Engineer: How does a nanobody grip a surface where hydrophobic side chains and prolines lie among arginines and acids? That is the problem posed by this site on a leucine rich repeat variant from Streptomyces.

The target is: MRRIHASSAAPNCRYLPPAAADPDPDCDVRHLLACNHPLAPPRIILDAFIATPRQRPCLLTLPRLPRTGLHHLLDHDDPDVRALAAADTSLARPPVRLLADPESRVRRAAAANPLLPVDLIASLLNAPEHAEGAAANPNLPAKRLHKLLDLSGPPGRRHTEPATP

The starting nanobody, numbered sequentially, is: QVQLVESGGGLVQAGDSLRLSCAASGLTLSNGYAGWFRQAPGREREFVASIFGNGRTTYGTDSVKGRFAISRDNAKNTMYLQMNSLKPEDTAVYYCAAYDEYSRSDDKLYWGQGTQVTVSS

Predicted starting complex, target first:
């Protein structure tokens, strides 16, 4: 596989600064084609995401990067790939197991997945390991969101009152 | 039918220990997520500790971490919360909750009825 000098190809999707001297050795021809080809199939973009870690920030900006149908990647060795799959809203089951993933980025993605049971989302706000992801979950109950925002107010305020079971 | 039954609560003195149990039927505690939550009077339900199918545990606040220990006996399908060095602030109703990822017809978190723990000074 030959490397392509960054300035000799089609326009980049979100360009790493072209190295006029040398192409980045992690730059893959598939990544360049996926970023710059107007008809790049979604599976090609996903393949580039899996294969080229250094280009993932660019590939994450592409609207054609698949965000559903990723259940087969939930056990992938690479935590960025598991995190992409953990955010998939088309999973047959909520990604509850990934709340225990060894990598914080995967736990955060799983906690933000709206497929989670609503009671679990609200309760994860009080778990330090999951609070960031749970706060980003679109199904977080509005009452809990208001109480979270009130924590930035006057000192000495407690969290929202506990709900009866 | 899924059922979670907490036991082991009671009235104790500050500094004492208690062990809570959560016996499950109709789901398998090692098949996903199991956890302990508590609700003190006038407060929201808060996370205490959890154990996942792979055995990884998580704990809520720093005041719980180091004093409480969650465990699971898979042969009995029972989860435990060992609570040491109890303080009056630990007074609450304690609930167990669980999710079984192999339940094909059900994607919800199940809750027990709760057991009261009261710690007097």
């Amino acid at each position: 596989m030959r490397r392509i000098h960054a300035s000799s190809a089609a326009p980049n999707c979100r360009y790493l600064p072209p190295a006029a001297a040398d192409p980045d050795p992690d730059c893959d021809v598939r990544h360049l084609l996926a970023c710059n080809h107007p008809l790049a199939p979604p599976r090609i973009i996903l393949d580039a995401f899996i294969a080229t870690p250094r280009q993932r920030p660019c590939l994450l900006t592409l609207p054609r990067l698949p965000r559903t149908g990723l259940h087969h990647l939930l056990d992938h060795d690479d935590p960025d790939v598991r995190a992409l799959a953990a955010a998939d809203t088309s999973l047959a089951r909520p990604p509850v197991r990934l709340l225990a993933d060894p990598e914080s980025r995967v736990r955060r993605a799983a906690a933000a997945n709206p497929l989670l049971p609503v009671d679990l989302i609200a309760s994860l706000l009080n778990a330090p390991e999951h609070a960031e992801g749970a706060a980003a979950n679109p199904n977080l109950p509005a009452k809990r969101l208001h109480k979270l925002l009130d924590l930035s107010g006057p000192p000495g305020r407690r969290h929202t009152e506990p709900a009866t079971p | 039918q899924v059922q979670l039954v907490e036991s082991g609560g009671g009235l104790v003195q500050a500094g004492d220990s208690l062990r809570l149990s959560c016996a499950a039927s109709g789901l398998t505690l090692s098949n996903g997520y199991a956890g302990w939550f508590r609700q003190a009077p006038g407060r929201e339900r808060e996370f205490v500790a959890s154990i996942f199918g792979n055995g990884r545990t998580t704990y809520g606040t720093d005041s719980v971490k180091g004093r409480f220990a969650i465990s699971r006996d898979n042969a009995k399908n029972t989860m435990y919360l060992q609570m040491n060095s109890l303080k009056p602030e630990d007074t609450a109703v304690y609930y167990c909750a669980a999710y079984d990822e192999y339940s094909r017809s059900d994607d919800k978190l199940y809750w027990g009825q709760g057991t009261q723990v009261t710690v007097s000074s």

Analyst: It has to cover the nonpolar patches while accommodating the charges around them. Every structure and outcome here is a computed prediction, with no laboratory measurement behind it.

Engineer: The first candidate is D107->N, in the binder's CDR3, where the aspartate rests against target P94.

Analyst: Predicted binding is improved, so this becomes the parent. The asparagine hydrogen-bonds to the backbone of target L115, probably because its amide can donate a bond where a carboxylate cannot. A salt bridge from binder E44 to target R144 disappears.

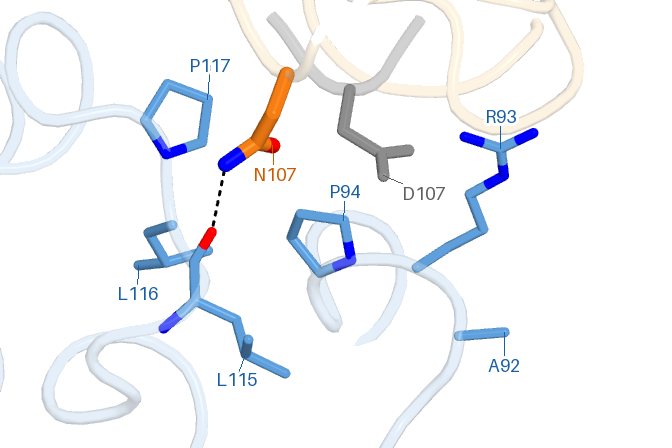
Binder swap D107->N near target P94 and L115, with the old side chain gray, the new one orange and target residues blue. In every panel, a dashed line is a polar contact in that particular model; the discussion ignores those that don't recur across predictions.

Engineer: What about R56->D in CDR2? The arginine lies against target A100 and pairs with E129, but sits near the target's positive R107.

Analyst: It ranks lower. The aspartate only grazes A100. Losing the salt bridge and packing apparently outweighs any relief from repulsion.

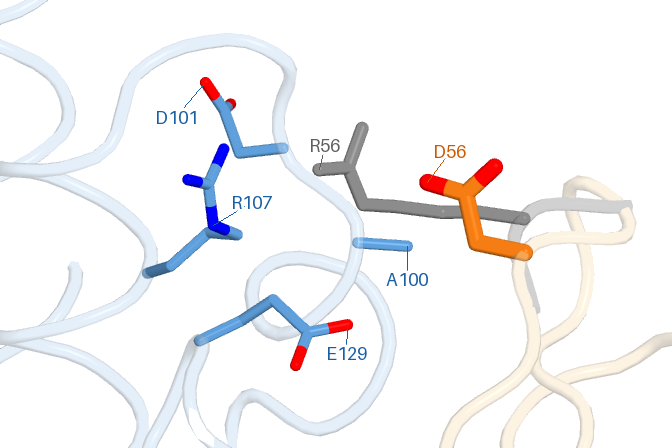
R56->D with target A100, R107 and E129.

Engineer: Take Y102->N + S105->A + N107->S + L109->V in CDR3. Y102 and S105 have no consistent partners, N107 bonds to target L115, and L109 contacts target D119 and L120.

Analyst: The set is expected to reduce affinity. N102 hydrogen-bonds to target R93, A105 finds no partner, and V109 keeps the leucine's contacts while adding target P117. S107 only brushes target P94 and P117. The missing L115 bond may matter, but no swap is isolated.

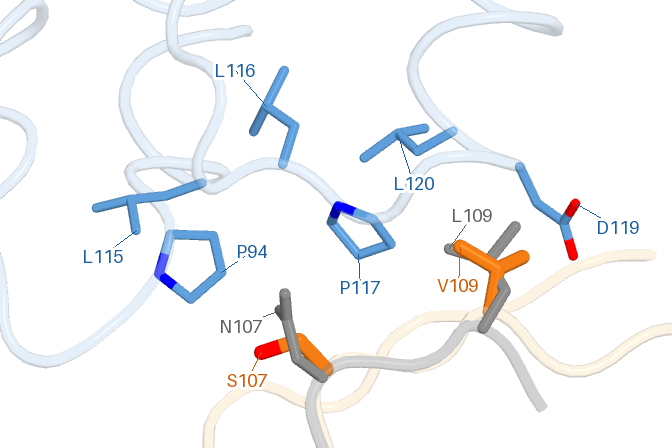
L109->V and N107->S with target P94, L115, P117, D119 and L120.

Engineer: And E101->Y, replacing the CDR3 glutamate that forms a salt bridge with target R97?

Analyst: That is predicted to be damaging. The tyrosine leans on target R93 and bonds to it through the backbone, which seemingly does not repay the lost charge pair.

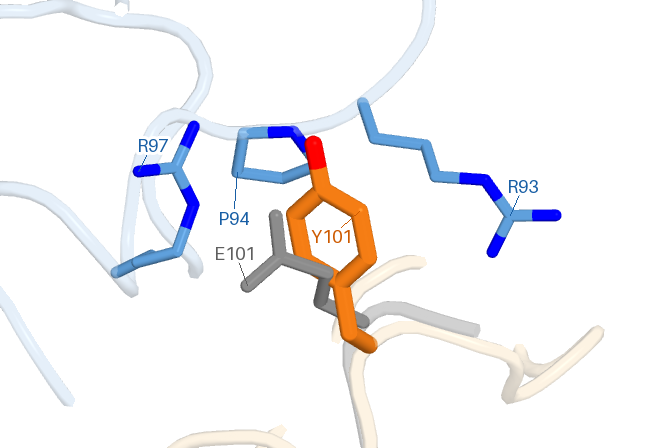
E101->Y with target R93, P94 and R97.

Engineer: How does Y33->D + N54->Y + Y99->L + L109->E fare? In CDR1, Y33 touches target L120; in CDR2, N54 bonds to the backbone of target A100. CDR3's Y99 covers target P94, V96 and P117, and L109 meets D119 and L120.

Analyst: Predicted binding is greatly reduced, and no reliable pose emerges. Putting acids beside target L120 and D119 is a plausible cause, though the swaps cannot be separated.

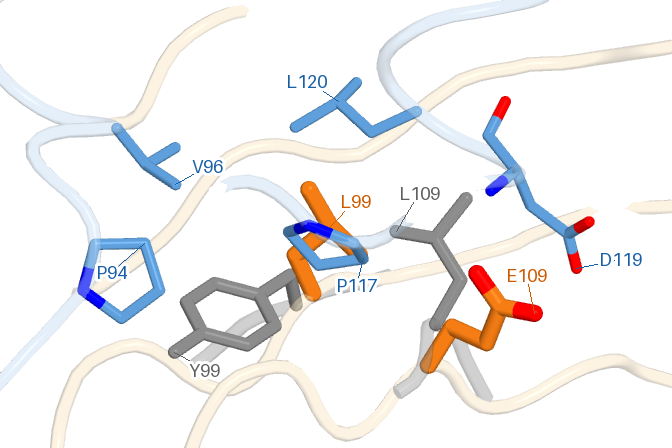
Y99->L and L109->E laid onto the parent's pose, with target P94, V96, P117, D119 and L120.

Engineer: Consider N54->M + R56->V + T58->K + N107->Y. The asparagines bond to the target backbone at A100 and L115, while R56 and its CDR2 neighbor T58 engage target E129.

Analyst: This candidate ranks far lower, and its placement on the target is uncertain. It removes both amides and the salt-bridging arginine, so several losses may add up.

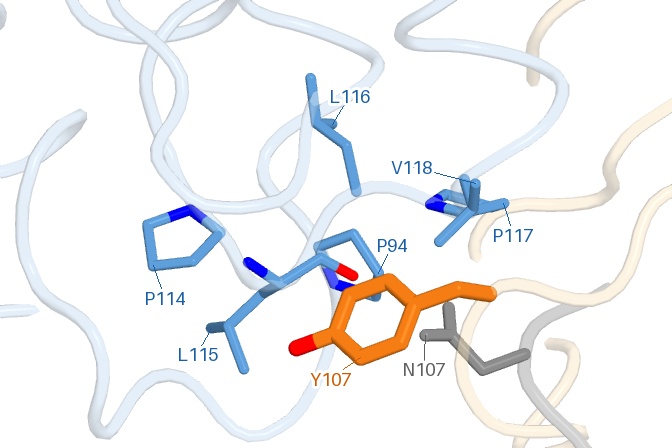
N107->Y laid onto the parent's pose, with target P94, L115 and P117.

Engineer: What happens with Y102->N + S103->T + S105->L + L109->Q? The first three CDR3 residues have no stable contacts in the parent, and L109 lies against target D119 and L120.

Analyst: Together they are expected to enhance affinity, and this is the new parent. N102, T103 and L105 all make backbone hydrogen bonds to target R93. Q109 retains the leucine's packing and adds a bond to target S123. Binder Y99 now reaches target L120, while binder E101 contacts target V96 and bonds to the backbone of R97. The loop seems better seated, but no single swap earns the credit; Y102->N also appears in a set that ranks lower.

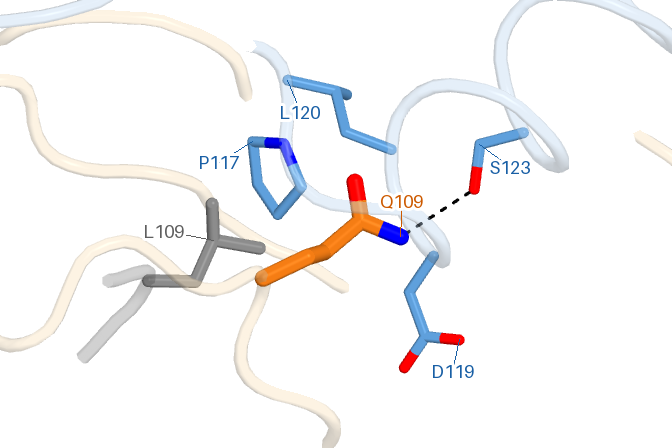
L109->Q with target P117, D119, L120 and S123.

Engineer: Next is Y33->E + F52->P + Y99->W + D106->A. Y33 meets target L120, and CDR2's F52 covers target L99, A100 and H130. Y99 spans target P94, V96, P117 and L120, while D106 in CDR3 skims target R93.

Analyst: The combination is predicted to be severely damaging, with no dependable pose. Altering three aromatics at once probably disrupts the hydrophobic center of the interface.

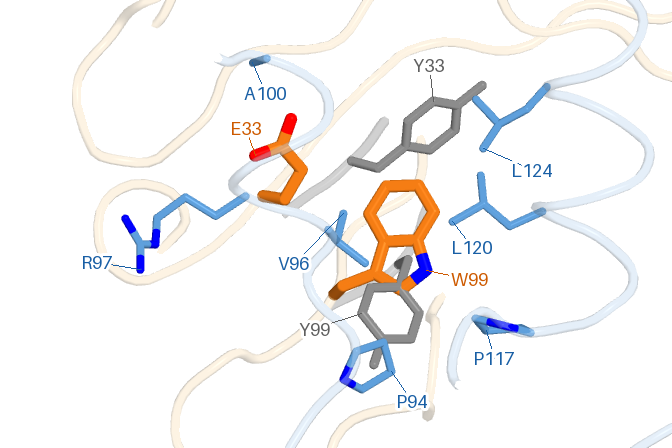
Y99->W and Y33->E with target P94, V96, P117 and L120.

Engineer: What about F52->L alone, at that patch of target L99, A100 and H130?

Analyst: It ranks much lower. Leucine still touches L99 and A100 but misses H130, and binder T103 loses its bond to target R93. Hydrophobicity alone seems insufficient; the ring's reach and flat shape probably count.

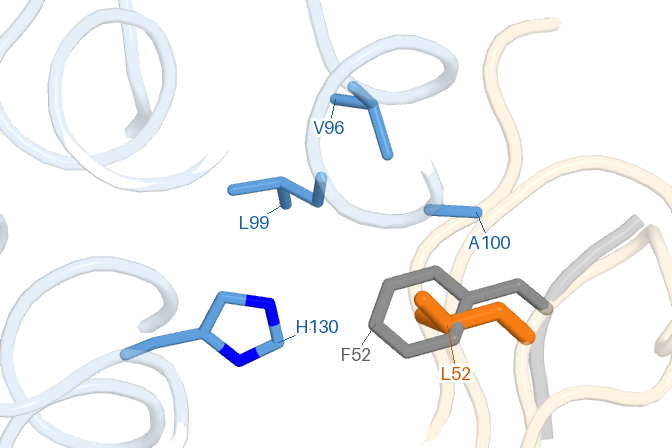
F52->L with target L99, A100 and H130.

Engineer: Y99->F removes only the hydroxyl from the ring on target P94, V96, P117 and L120. Does that matter?

Analyst: Predicted binding is reduced. Phenylalanine keeps all those partners, and binder N107 gains contact with target P94, so the contacts do not explain the drop.

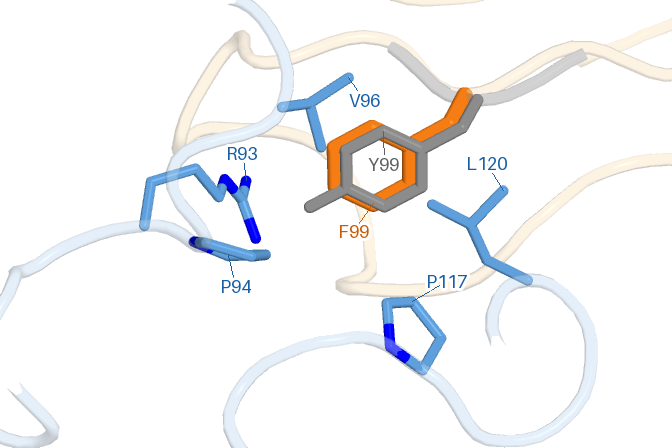
Y99->F with target P94, V96, P117 and L120.

Engineer: And T103->S, restoring the starting residue where threonine makes a backbone bond to target R93?

Analyst: The swap is expected to reduce affinity. The pose moves, S103 has no lasting contact, and binder N102 releases R93. Binder E101 also loses its V96 packing and R97 backbone bond. Threonine's branched side chain may help hold the loop's shape.

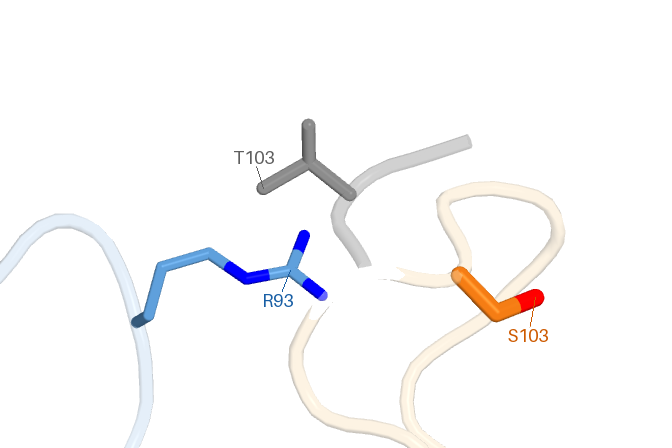
T103->S beside target R93, with the parent laid onto the new pose.

Engineer: How about N107->H? The asparagine now lies against target R93 as well as bonding to L115.

Analyst: It is predicted to be very damaging. The binder shifts, histidine just grazes target P117, and binder N102 and T103 lose their bonds to R93. The ring presumably cannot reproduce the amide's bonding geometry.

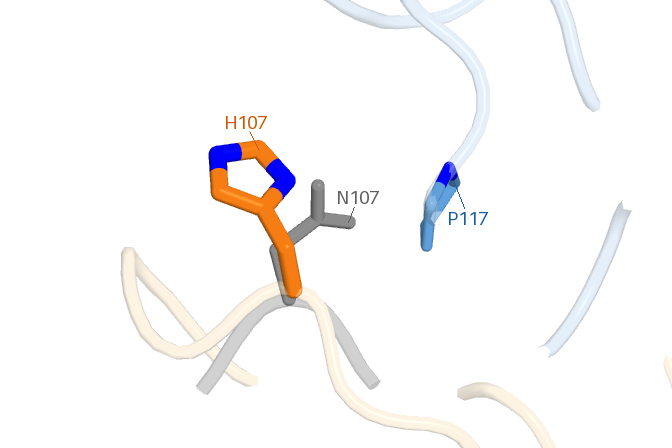
N107->H beside target P117, with the parent laid onto the new pose.

Engineer: G32->A adds a methyl in CDR1, where the glycine hardly touches target V96.

Analyst: Predicted binding is sharply reduced. Alanine finds no regular partner and the pose changes. Binder T103 and L105 release target R93, binder N107 releases L115, and binder R104 approaches the similarly charged R93. The position may need glycine's small size or backbone freedom.

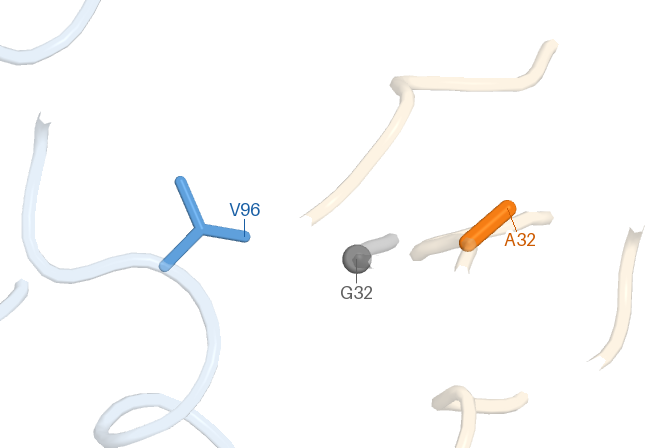
G32->A beside target V96.

Engineer: What of Q109->N, shortening the amide that contacts target D119 and L120 and bonds to S123?

Analyst: That ranks far lower. Asparagine keeps the same partners, but the binder moves: its Y99 leaves target L120, and its E101 loses the V96 contact and R97 backbone bond. Reaching S123 with a shorter arm may pull the loop out of position.

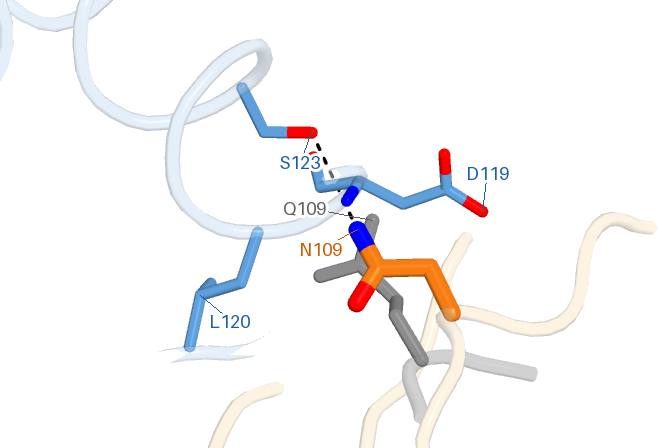
Q109->N with target D119, L120 and S123.

Engineer: And N107->G, removing the side chain that meets target R93 and L115?

Analyst: It is expected to reduce affinity greatly. Glycine only skims target P117, the pose slides, and binder N102, T103 and L105 all lose their R93 bonds. As with histidine, this suggests that asparagine anchors the surrounding loop.

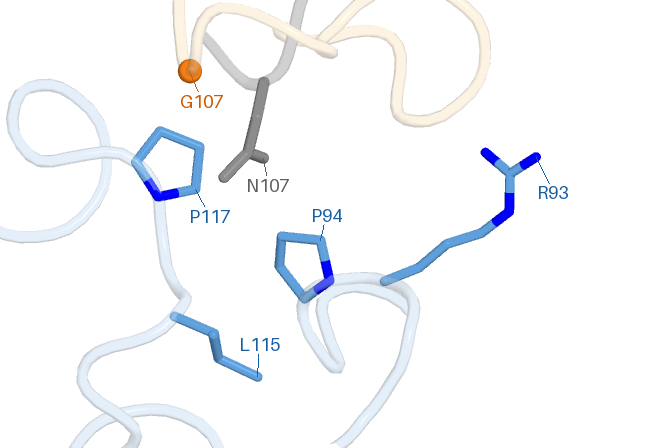
N107->G with target R93, P94, L115 and P117.

Engineer: What about E101->I? The glutamate rests on target V96 and bonds to the backbone of R97.

Analyst: It ranks lower. Isoleucine contacts target R93, P94 and V96, but the R97 bond goes, as do the R93 bonds of binder T103 and L105. As with tyrosine, new packing apparently cannot replace the polar link to R97.

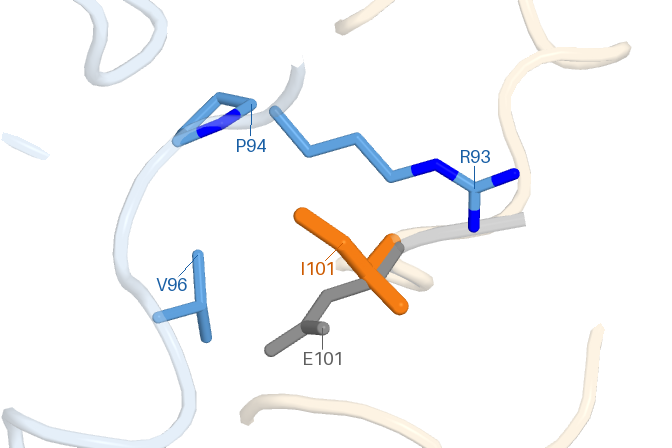
E101->I with target R93, P94 and V96, with the parent laid onto the new pose.

Engineer: Which design is best overall?

Analyst: The parent carrying Y102->N + S103->T + S105->L + D107->N + L109->Q. It ranks far higher than the start, though confidence in its predicted interface is only moderate.

Its sequence is: QVQLVESGGGLVQAGDSLRLSCAASGLTLSNGYAGWFRQAPGREREFVASIFGNGRTTYGTDSVKGRFAISRDNAKNTMYLQMNSLKPEDTAVYYCAAYDENTRLDNKQYWGQGTQVTVSS

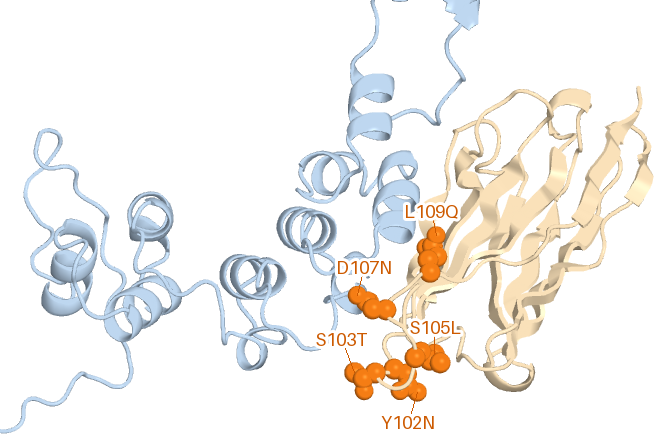
The whole final complex, with the target pale blue, the binder pale orange and side chains that differ from the start as orange spheres.

Engineer: What does this target want from a binder?

Analyst: The predictions favor aromatics on its hydrophobic patches: binder F52 over target L99, A100 and H130, and binder Y99 over target P94, V96, P117 and L120. Binder Y33, F37 and F47 add packing, though none is varied alone.

Around these, they favor precisely placed polar groups: binder R56 toward target E129, E101 toward R97, N107 toward the L115 backbone and Q109 toward S123. CDR3 should present its backbone to target R93, apparently helped by threonine at binder position 103 and glycine at 32.

They disfavor reversing the charge at 56, trading the acid at 101 for hydrophobic bulk, and replacing the amide at 107. Even conservative swaps at 32, 52, 99, 103 and 109 reduce predicted binding, so exact shape appears to matter as well as chemical class.